Q: The target is a Nudix hydrolase domain-containing protein from the Microgenomates group.

Target sequence: MPLDDRKEIFVVVDSDDNIIDYRSRYECHHDKNLIHRAADIVLFNDKGNILMQKRSTRKDTFPLFYTISASGHVGKGESYEEAAYRELLEEIGIKTKLEFKGTFLSSIPRETEMAAVFVGKYDKSDFVLDEDEVESVAFFSIDEIINMIEKLTPGCINTLKYMKIL

Starting minibinder: MEELYDAIVKGPDGKPVHTMVFRLWDKDLGEYYIVVKQIDENGVIHFELPDEEADELIEFLRSKE

Predicted complex (target, then binder):
Amino acid sequence: MPLDDRKEIFVVVDSDDNIIDYRSRYECHHDKNLIHRAADIVLFNDKGNILMQKRSTRKDTFPLFYTISASGHVGKGESYEEAAYRELLEEIGIKTKLEFKGTFLSSIPRETEMAAVFVGKYDKSDFVLDEDEVESVAFFSIDEIINMIEKLTPGCINTLKYMKIL
Amino acid sequence: MEELYDAIVKGPDGKPVHTMVFRLWDKDLGEYYIVVKQIDENGVIHFELPDEEADELIEFLRSKE
């Protein structure tokens, strides 16, 4: 039995993003029919390069692979926007204006997300990285991202395809 | 996570496909599972397989090298 399931309750939706249930992380990650909400954040700098995070060695899946600037699940009682600002702050210590760009169904190993995509501009403030989650961050051009596609997580690839970057 | 395979092999149409095979641990279920990443001229895809299928898959991929 997973430890502390009570604290990770995800928002479950139908294919039209209507809330239909609230389920544990364990349930959502072991039933691809349970579509759960997630927020994906992609930050750009003034040159149009994308801030990518490198996953910590402590991550259970795809350690040291690259993904988007920040991402995470939407909790019970939380909007997509609230989750996006929270995850951005928690993972890399950044607080900047985010613009909602839409949602899409993201099929990744073991789970299905309704992923809400948010875009923002890097505000040039210092990063504060959650060292359990994030090894480092760096800006990459689109060409650099394409040239390292083997090092991107499944979720990262899905989100970048949605954004027409890949 | 363990990388079990990483090579370029011929796809069904004879064109090169970069295939990577990873074994991951699902700590909640206490089991291993497989994720395959394939990169070709059309893009990149991921799919999963049960851990039991790993050896046969890798044997097949090596036969295409």
């Amino acid at each position: 039995m997973p430890l502390d399931d009570r604290k990770e309750i995800f928002v479950v939706v139908d294919s039209d993003d209507n809330i239909i249930d609230y389920r544990s992380r364990y349930e959502c990650h072991h039933d691809k029919n349970l579509i759960h909400r997630a927020a994906d954040i992609v930050l750009f700098n003034d040159k149009g390069n994308i801030l990518m995070q490198k996953r910590s060695t402590r991550k259970d899946t795809f350690p040291l692979f690259y993904t988007i600037s920040a991402s995470g699940h939407v909790g019970k009682g939380e909007s997509y926007e609230e989750a996006a600002y929270r995850e951005l702050l928690e993972e890399i210590g950044i607080k900047t204006k985010l613009e909602f760009k839409g949602t899409f169904l993201s099929s990744i190993p073991r789970e299905t997300e309704m992923a809400a995509v948010f875009v923002g501009k890097y505000d040039k403030s210092d990063f504060v990285l959650d060292e359990d989650e994030v090894e480092s961050v760096a800006f990459f051009s689109i060409d650099e991202i394409i040239n390292m596609i083997e090092k991107l997580t499944p979720g990262c690839i899905n989100t970048l395809k949605y954004m027409k970057i890949l | 996570m363990e990388e079990l395979y990483d090579a370029i092999v011929k796809g069904p149409d004879g064109k090169p496909v970069h295939t990577m095979v990873f074994r991951l641990w699902d700590k909640d279920l206490g089991e291993y599972y497989i994720v395959v990443k394939q990169i070709d001229e059309n893009g990149v895809i991921h799919f999963e397989l049960p851990d039991e299928e790993a050896d046969e898959l890798i044997e097949f991929l090596r036969s295409k090298e």

A: All structures and binding effects here are computed predictions, not laboratory measurements.

Q: The first mutant changes binder glutamate 3 to leucine and histidine 18 to arginine. Glu3 has no steady target contact, and His18 grazes target Glu150. What's the verdict?

A: Favourable: predicted binding improves, and this becomes the baseline. Arg18 rests against Glu150, Leu3 makes no lasting contact, and binder Phe22 leaves target Phe62. A long, positive side chain plausibly suits the acidic Glu150, though neither substitution is tested alone.

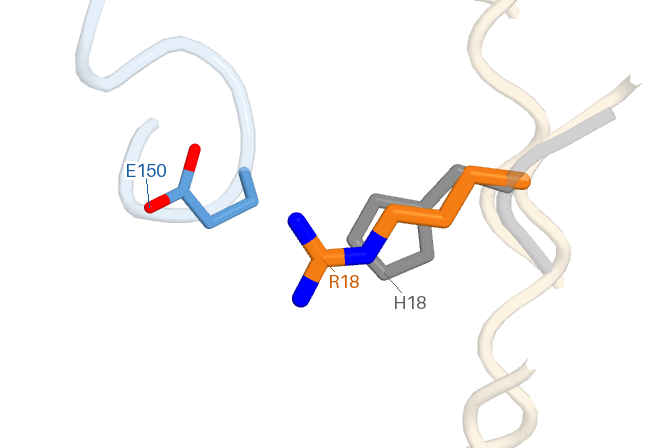
Histidine 18 to arginine beside target Glu150, with the old side chain gray, the new one orange and target residues blue. These views use one predicted model apiece and draw its polar contacts as dashes; the text counts only contacts that most of the models share.

Q: Binder Met20 lies against target Glu150, and Phe22 against target Phe65. Do methionine 20 to lysine and phenylalanine 22 to tyrosine give a tighter or looser binder?

A: Looser, in the prediction. Tyr22 keeps the Phe65 contact and Lys20 forms a salt bridge with Glu150, but binder Arg18 loses its contact there. The positive side chains may compete.

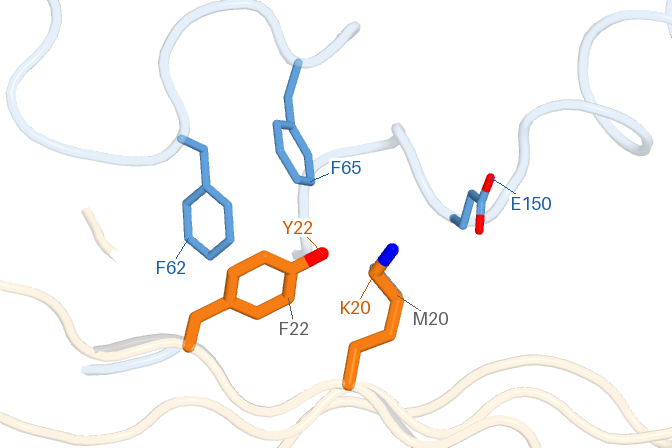
Methionine 20 to lysine and phenylalanine 22 to tyrosine, with target Phe62, Phe65 and Glu150.

Q: Binder Glu31 pairs with target Arg110. Val44 touches target Ile149 and Ile157, and its backbone hydrogen-bonds to Lys161. Predict how glutamate 31 to aspartate and valine 44 to glutamate affect complex formation.

A: It is predicted to be strongly disfavoured, with no reliable binding arrangement. Glu44 would bring charge into a greasy patch, and the shorter Asp31 may not reach Arg110.

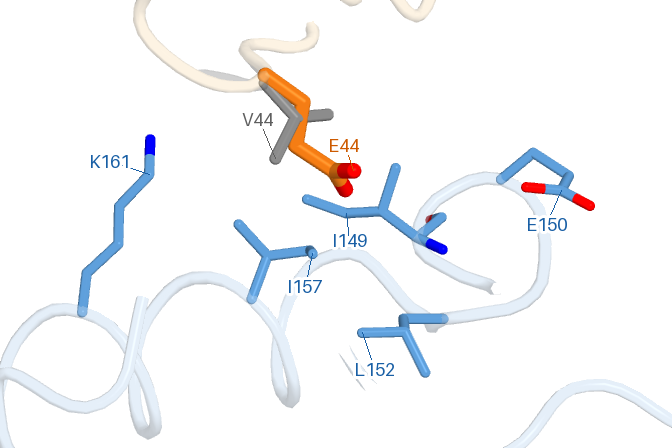
Valine 44 to glutamate, overlaid on the baseline pose, near target Ile149, Ile157 and Lys161.

Q: Binder Lys37 hydrogen-bonds to the target backbone at Ile149, Glu150 and Leu152 and leans on Glu150. Glu48 binds target Arg110 by salt bridge and backbone hydrogen bond. How would binding shift with lysine 37 to arginine and glutamate 48 to aspartate?

A: It would likely weaken greatly. Arg37 keeps the hydrogen bonds but stops leaning on Glu150. Asp48 touches target Pro109 and holds Arg110's backbone, but loses the salt bridge. Both may fit less well despite preserving charge.

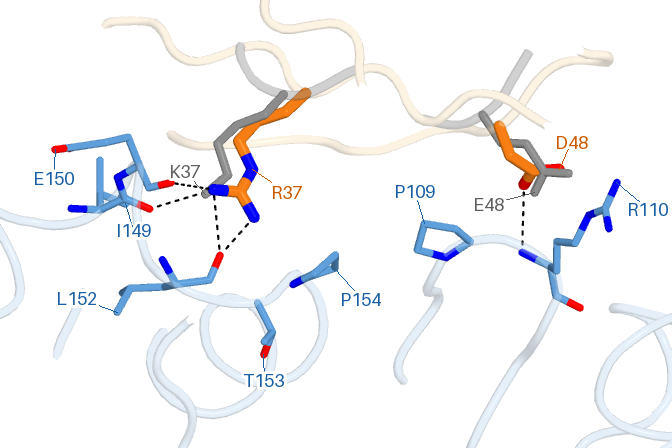
Lysine 37 to arginine and glutamate 48 to aspartate, with target Pro109, Arg110, Glu150 and Leu152.

Q: Binder Leu24 sits against target Thr61 and Phe62, while Lys27 pairs with target Asp60. Do leucine 24 to glycine and lysine 27 to arginine weaken or strengthen binding?

A: They sharply weaken predicted binding. Gly24 contacts nothing steadily, and binder Met1 loses target Pro63 and Phe65. Arg27 bridges to target Asp5 and Asp60 but approaches the positive Arg25. Lost hydrophobic packing probably outweighs the added salt bridge.

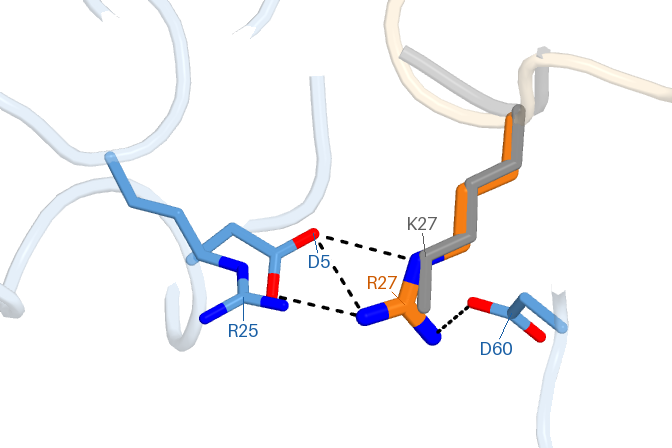
Lysine 27 to arginine, with target Asp5, Arg25 and Asp60.

Q: What's the verdict on leucine 24 to alanine, again at target Thr61 and Phe62, plus leucine 29 to tyrosine, where the binder's loop touches target His30?

A: Very unfavourable: predicted binding is much weaker, and the binder's placement is uncertain. Alanine may be too small to cover Phe62, though the bulky Tyr29 could also contribute.

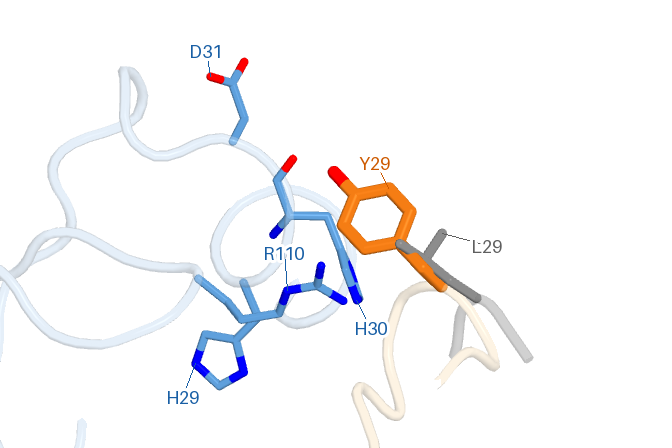
Leucine 29 to tyrosine, overlaid on the baseline pose, near target His29, His30 and Arg110.

Q: Binder Arg18 touches target Glu150, and Leu29 touches target His30. Is the mutant with arginine 18 to glutamate and leucine 29 to lysine tighter or looser?

A: Much looser, as modelled, with no dependable pose. Glu18 could repel Glu150, while Lys29 puts a charge where a nonpolar side chain meets His30.

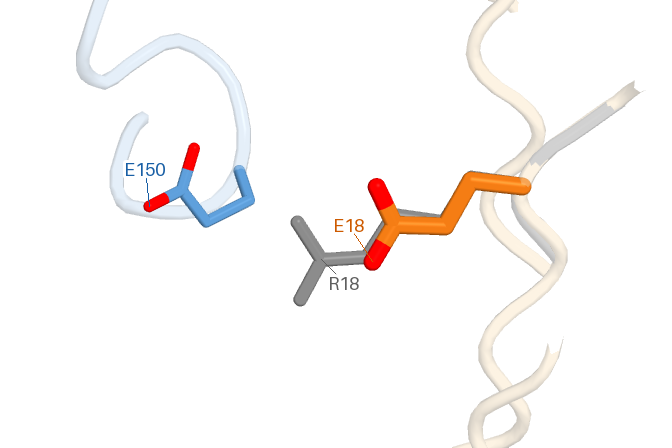
Arginine 18 to glutamate, overlaid on the baseline pose, beside target Glu150.

Q: Binder Val35 contacts target Phe62 and Pro109, and His46 contacts target Pro154 and Ile157. Predict complex formation with valine 35 to alanine and histidine 46 to tyrosine.

A: It is predicted to be heavily disfavoured, and no convincing complex emerges. Ala35 might leave a cavity, while Tyr46 might crowd the target's helix.

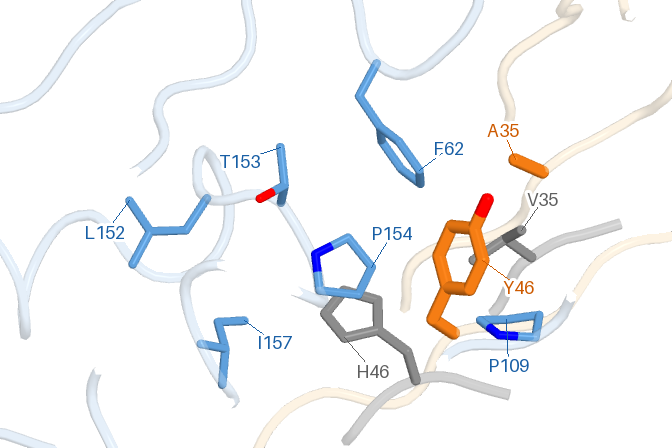
Valine 35 to alanine and histidine 46 to tyrosine, with target Phe62, Pro109, Pro154 and Ile157.

Q: In the binder's loop, Lys27 pairs with target Asp60, and Asp28 touches target Tyr26 and His30. How would binding shift with lysine 27 to leucine and aspartate 28 to glutamate?

A: It would likely weaken. Leu27 only brushes Asp60. Glu28 keeps both neighbours and adds a salt bridge to target Arg25, which apparently cannot make up for the lost Asp60 pairing.

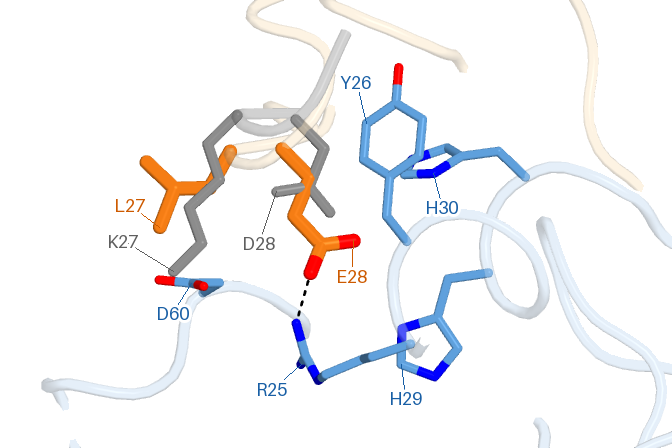
Lysine 27 to leucine and aspartate 28 to glutamate, with target Arg25, Tyr26, His30 and Asp60.

Q: Take lysine 27 to glutamate, opposite target Asp60, with histidine 46 to aspartate, at target Pro154 and Ile157. Does that weaken or strengthen binding?

A: It weakens predicted binding. Glu27 sets negative charge near Asp60, and Asp46 keeps Pro154 but loses Ile157. Binder Lys37 also drops its hydrogen bonds to target Ile149 and Glu150. Repulsion and poorer packing are both plausible causes.

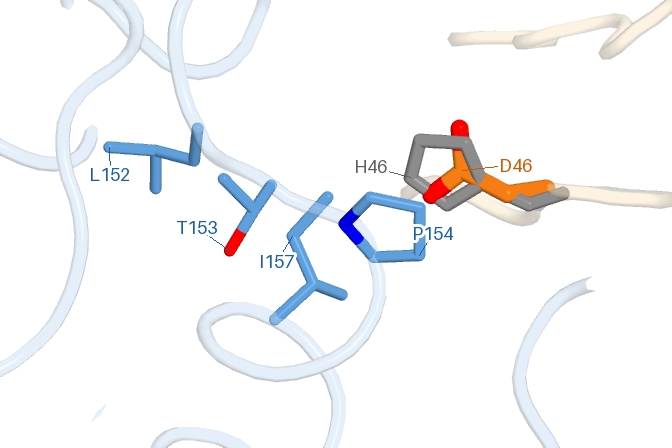
Histidine 46 to aspartate, with target Pro154 and Ile157.

Q: Binder Ala7 has no steady target contact, while Lys37 binds the target backbone around Glu150. What's the verdict on alanine 7 to glycine with lysine 37 to arginine?

A: Unfavourable, with weaker predicted binding. Arg37 keeps the hydrogen bonds, but it and binder Ile39 stop packing against Glu150, and binder His46 leaves target Ile157. Arginine may unsettle its neighbours, although Gly7, still without contacts, could loosen its strand.

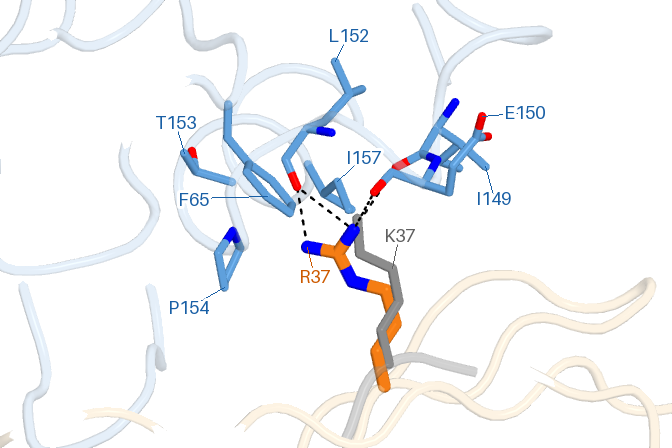
Lysine 37 to arginine, with target Ile149, Glu150, Leu152 and Ile157.

Q: Binder Asp26 hydrogen-bonds to target His30 and pairs with Arg110, and Val44 rests on target Ile149 and Ile157. Tighter or looser with aspartate 26 to tyrosine and valine 44 to aspartate?

A: Far looser in the prediction, which cannot place the binder with confidence. Tyr26 gives up the charge that complements Arg110, and Asp44 probably suits the isoleucines poorly.

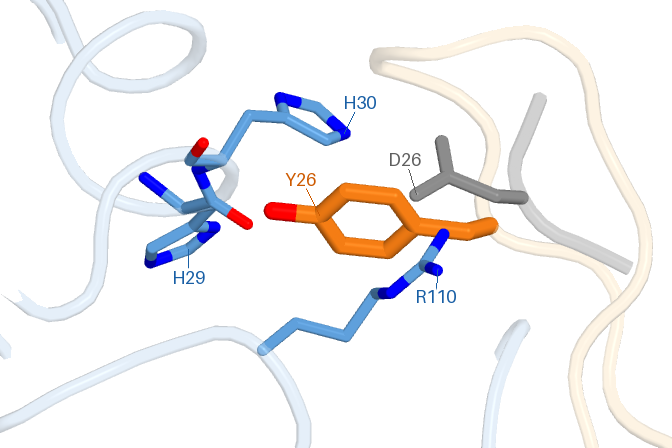
Aspartate 26 to tyrosine, overlaid on the baseline pose, near target His30 and Arg110.

Q: Predict complex formation with leucine 24 to valine, at target Thr61 and Phe62, and aspartate 28 to glutamate, at target Tyr26 and His30.

A: It is predicted to be strongly disfavoured, without a trustworthy pose. Glu28 appears earlier in a mutant that still docks, so suspicion falls on Val24, which may lack leucine's reach.

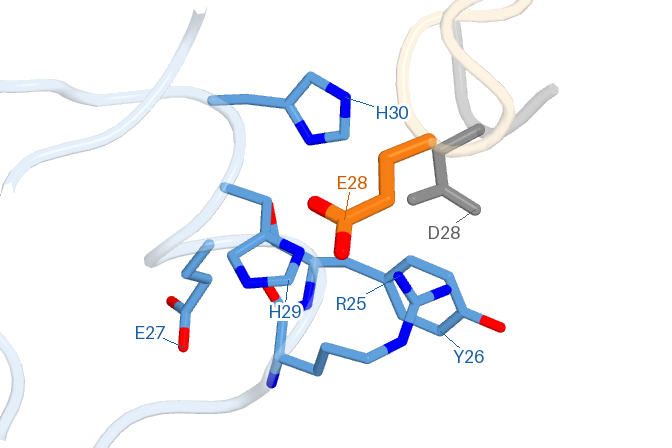
Aspartate 28 to glutamate, overlaid on the baseline pose, near target Arg25, Tyr26 and His30.

Q: Binder Glu31 and Glu48 both pair with target Arg110. How would binding shift with glutamate 31 to arginine and glutamate 48 to tyrosine?

A: It would likely weaken drastically, and no clear docking arrangement remains. Arg110 loses these acidic partners and would face another arginine, probably turning attraction into repulsion.

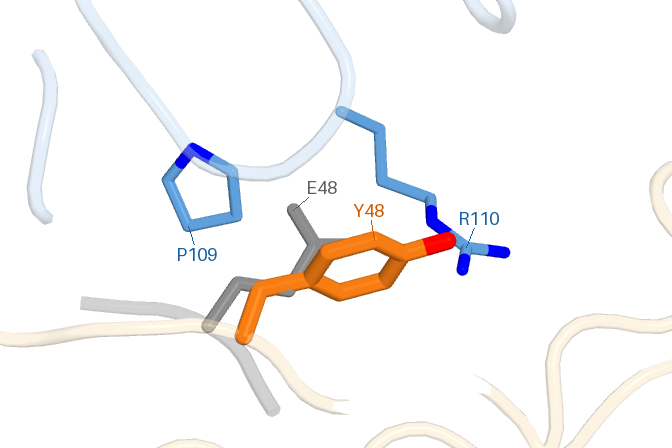
Glutamate 48 to tyrosine, overlaid on the baseline pose, with target Pro109 and Arg110.

Q: Binder Val35 meets target Phe62 and Pro109, and Glu48 holds target Arg110. Do valine 35 to phenylalanine and glutamate 48 to aspartate weaken or strengthen binding?

A: They greatly weaken predicted binding. Phe35 additionally reaches target Pro154, and Asp48 keeps the salt bridge but not the backbone hydrogen bond. Binder Leu24 loses target Thr61, and binder Glu31 loses Arg110. The larger ring may wedge the surfaces apart.

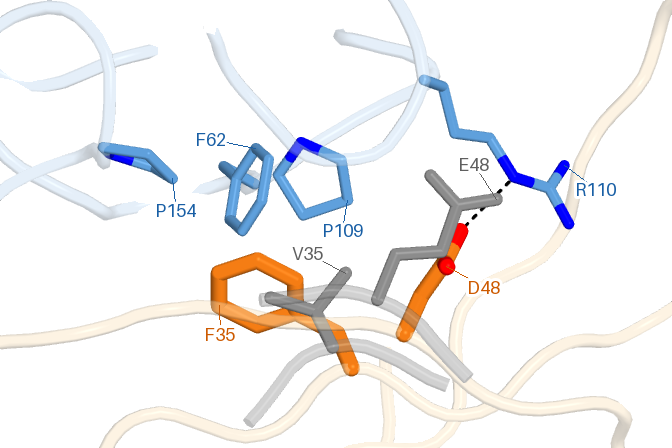
Valine 35 to phenylalanine and glutamate 48 to aspartate, with target Phe62, Pro109, Arg110 and Pro154.

Q: Binder Met1 covers target Phe62, Pro63 and Phe65, while Leu24 meets Thr61 and Phe62. What's the verdict on methionine 1 to arginine with leucine 24 to proline?

A: Very unfavourable: predicted binding falls steeply, and the pose is unresolved. Arg1 brings charge to a hydrophobic surface, and Pro24 probably disrupts its strand besides removing leucine's packing.

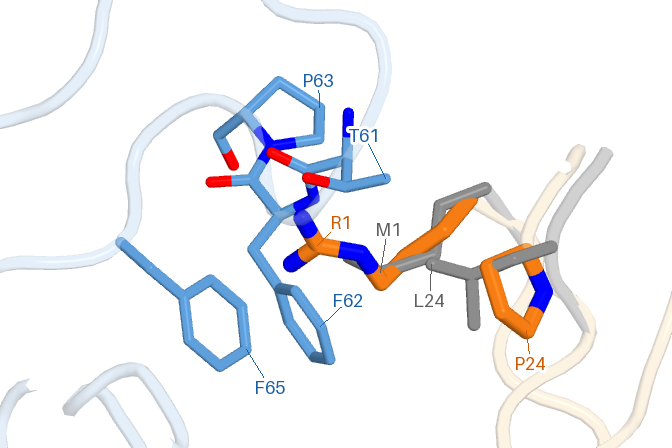
Methionine 1 to arginine and leucine 24 to proline, overlaid on the baseline pose, with target Thr61, Phe62, Pro63 and Phe65.

Q: Binder Phe22 touches target Phe65, and Lys37 binds the target backbone at Ile149, Glu150 and Leu152. Tighter or looser with phenylalanine 22 to tyrosine and lysine 37 to tyrosine?

A: Tighter, as predicted, and this becomes the baseline. Tyr22 stays on Phe65. Tyr37 keeps the Leu152 hydrogen bond and lies against target Glu150, Pro154 and Ile157. Binder His46 gains hydrogen bonds to target Asn158 and Pro154's backbone, though binder Arg18 leaves Glu150. Tyr37's combination of ring packing and hydrogen bonding plausibly helps, but its effect isn't isolated.

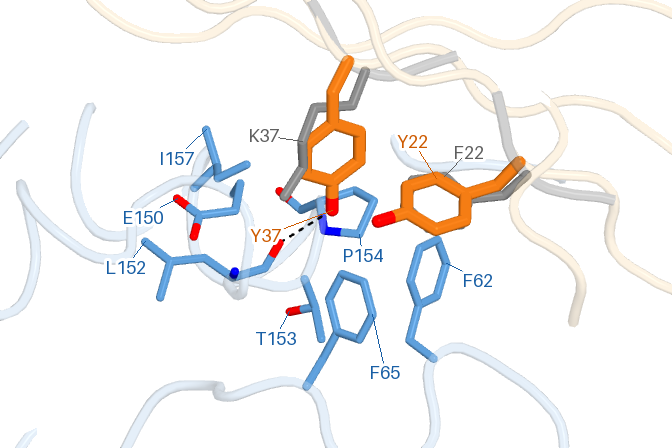
Phenylalanine 22 to tyrosine and lysine 37 to tyrosine, with target Phe65, Glu150, Leu152, Pro154 and Ile157.

Q: Binder Met1 spans target Phe62, Pro63 and Phe65, and Tyr22 touches Phe65. Predict complex formation with methionine 1 to tyrosine and tyrosine 22 to phenylalanine.

A: It is predicted to be strongly disfavoured. Both new residues touch only Phe65, and binder Leu24 and Val35 lose target Thr61 and Phe62, respectively. A rigid ring at position 1 may follow this surface less well than flexible methionine.

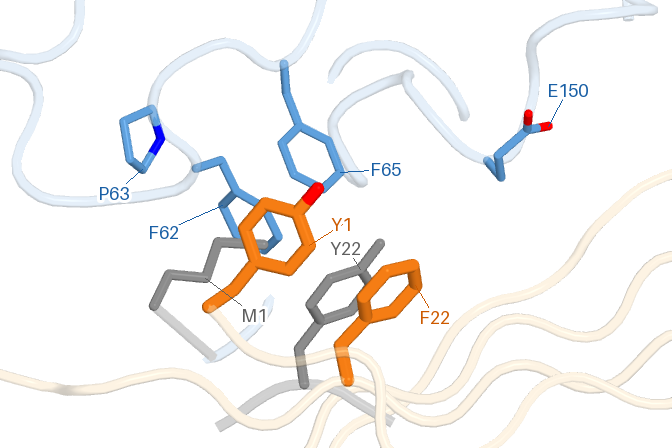
Methionine 1 to tyrosine and tyrosine 22 to phenylalanine, with target Phe62, Pro63 and Phe65.

Q: Binder Tyr37 contacts target Glu150, Leu152, Pro154 and Ile157, while Ser63 has no steady contact. How would binding shift with tyrosine 37 to arginine and serine 63 to lysine?

A: It would likely weaken greatly. Arg37 hydrogen-bonds to the Glu150 and Leu152 backbone but lacks the ring's packing, and binder His46 loses its hydrogen bonds and target Ile157. Binder Arg18 now pairs with Glu150, apparently without compensating. Lys63 stays off the target, so position 37 is the likelier cause.

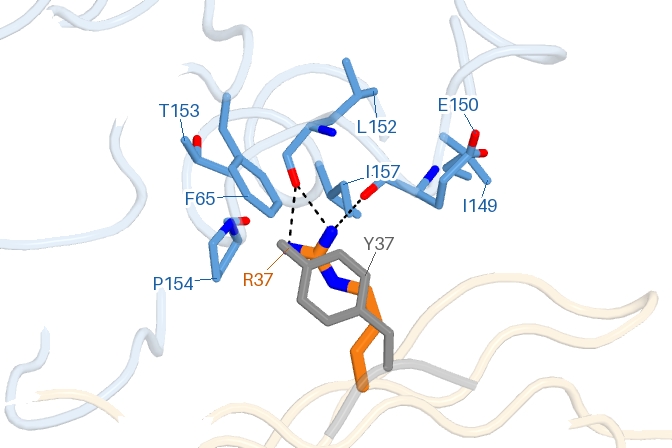
Tyrosine 37 to arginine, with target Glu150, Leu152, Pro154 and Ile157.

Q: Which design comes out best?

A: The one carrying Leu3, Arg18, Tyr22 and Tyr37. It has a confidently modelled interface and is predicted to bind far better than the start.

Final sequence: MELLYDAIVKGPDGKPVRTMVYRLWDKDLGEYYIVVYQIDENGVIHFELPDEEADELIEFLRSKE

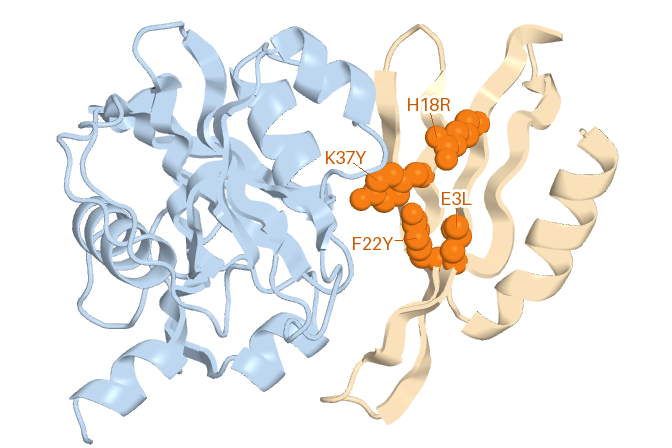
The final complex, with the target pale blue, the binder pale orange and side chains that differ from the start as orange spheres.

Q: What does this target want from a binder?

A: Because substitutions come in pairs, individual preferences are inferences. The predictions favour closely fitted hydrophobic side chains: binder Met1, Leu24 and Val35 around target Phe62, an aromatic residue at 22 against target Phe65, and Ile39 and Val44 on target Ile149. Near target Pro154 and Ile157, they favour binder Tyr37 and His46, rings that both pack and hydrogen-bond.

They also favour complementary charges, with binder Asp26, Glu31 and Glu48 around target Arg110, and Lys27 facing target Asp60. They argue against shrinking Leu24, resizing Val35, shortening the glutamates, putting arginine at 37 or acids at 44, and setting like charges opposite each other. An extra salt bridge does not appear to repay lost packing.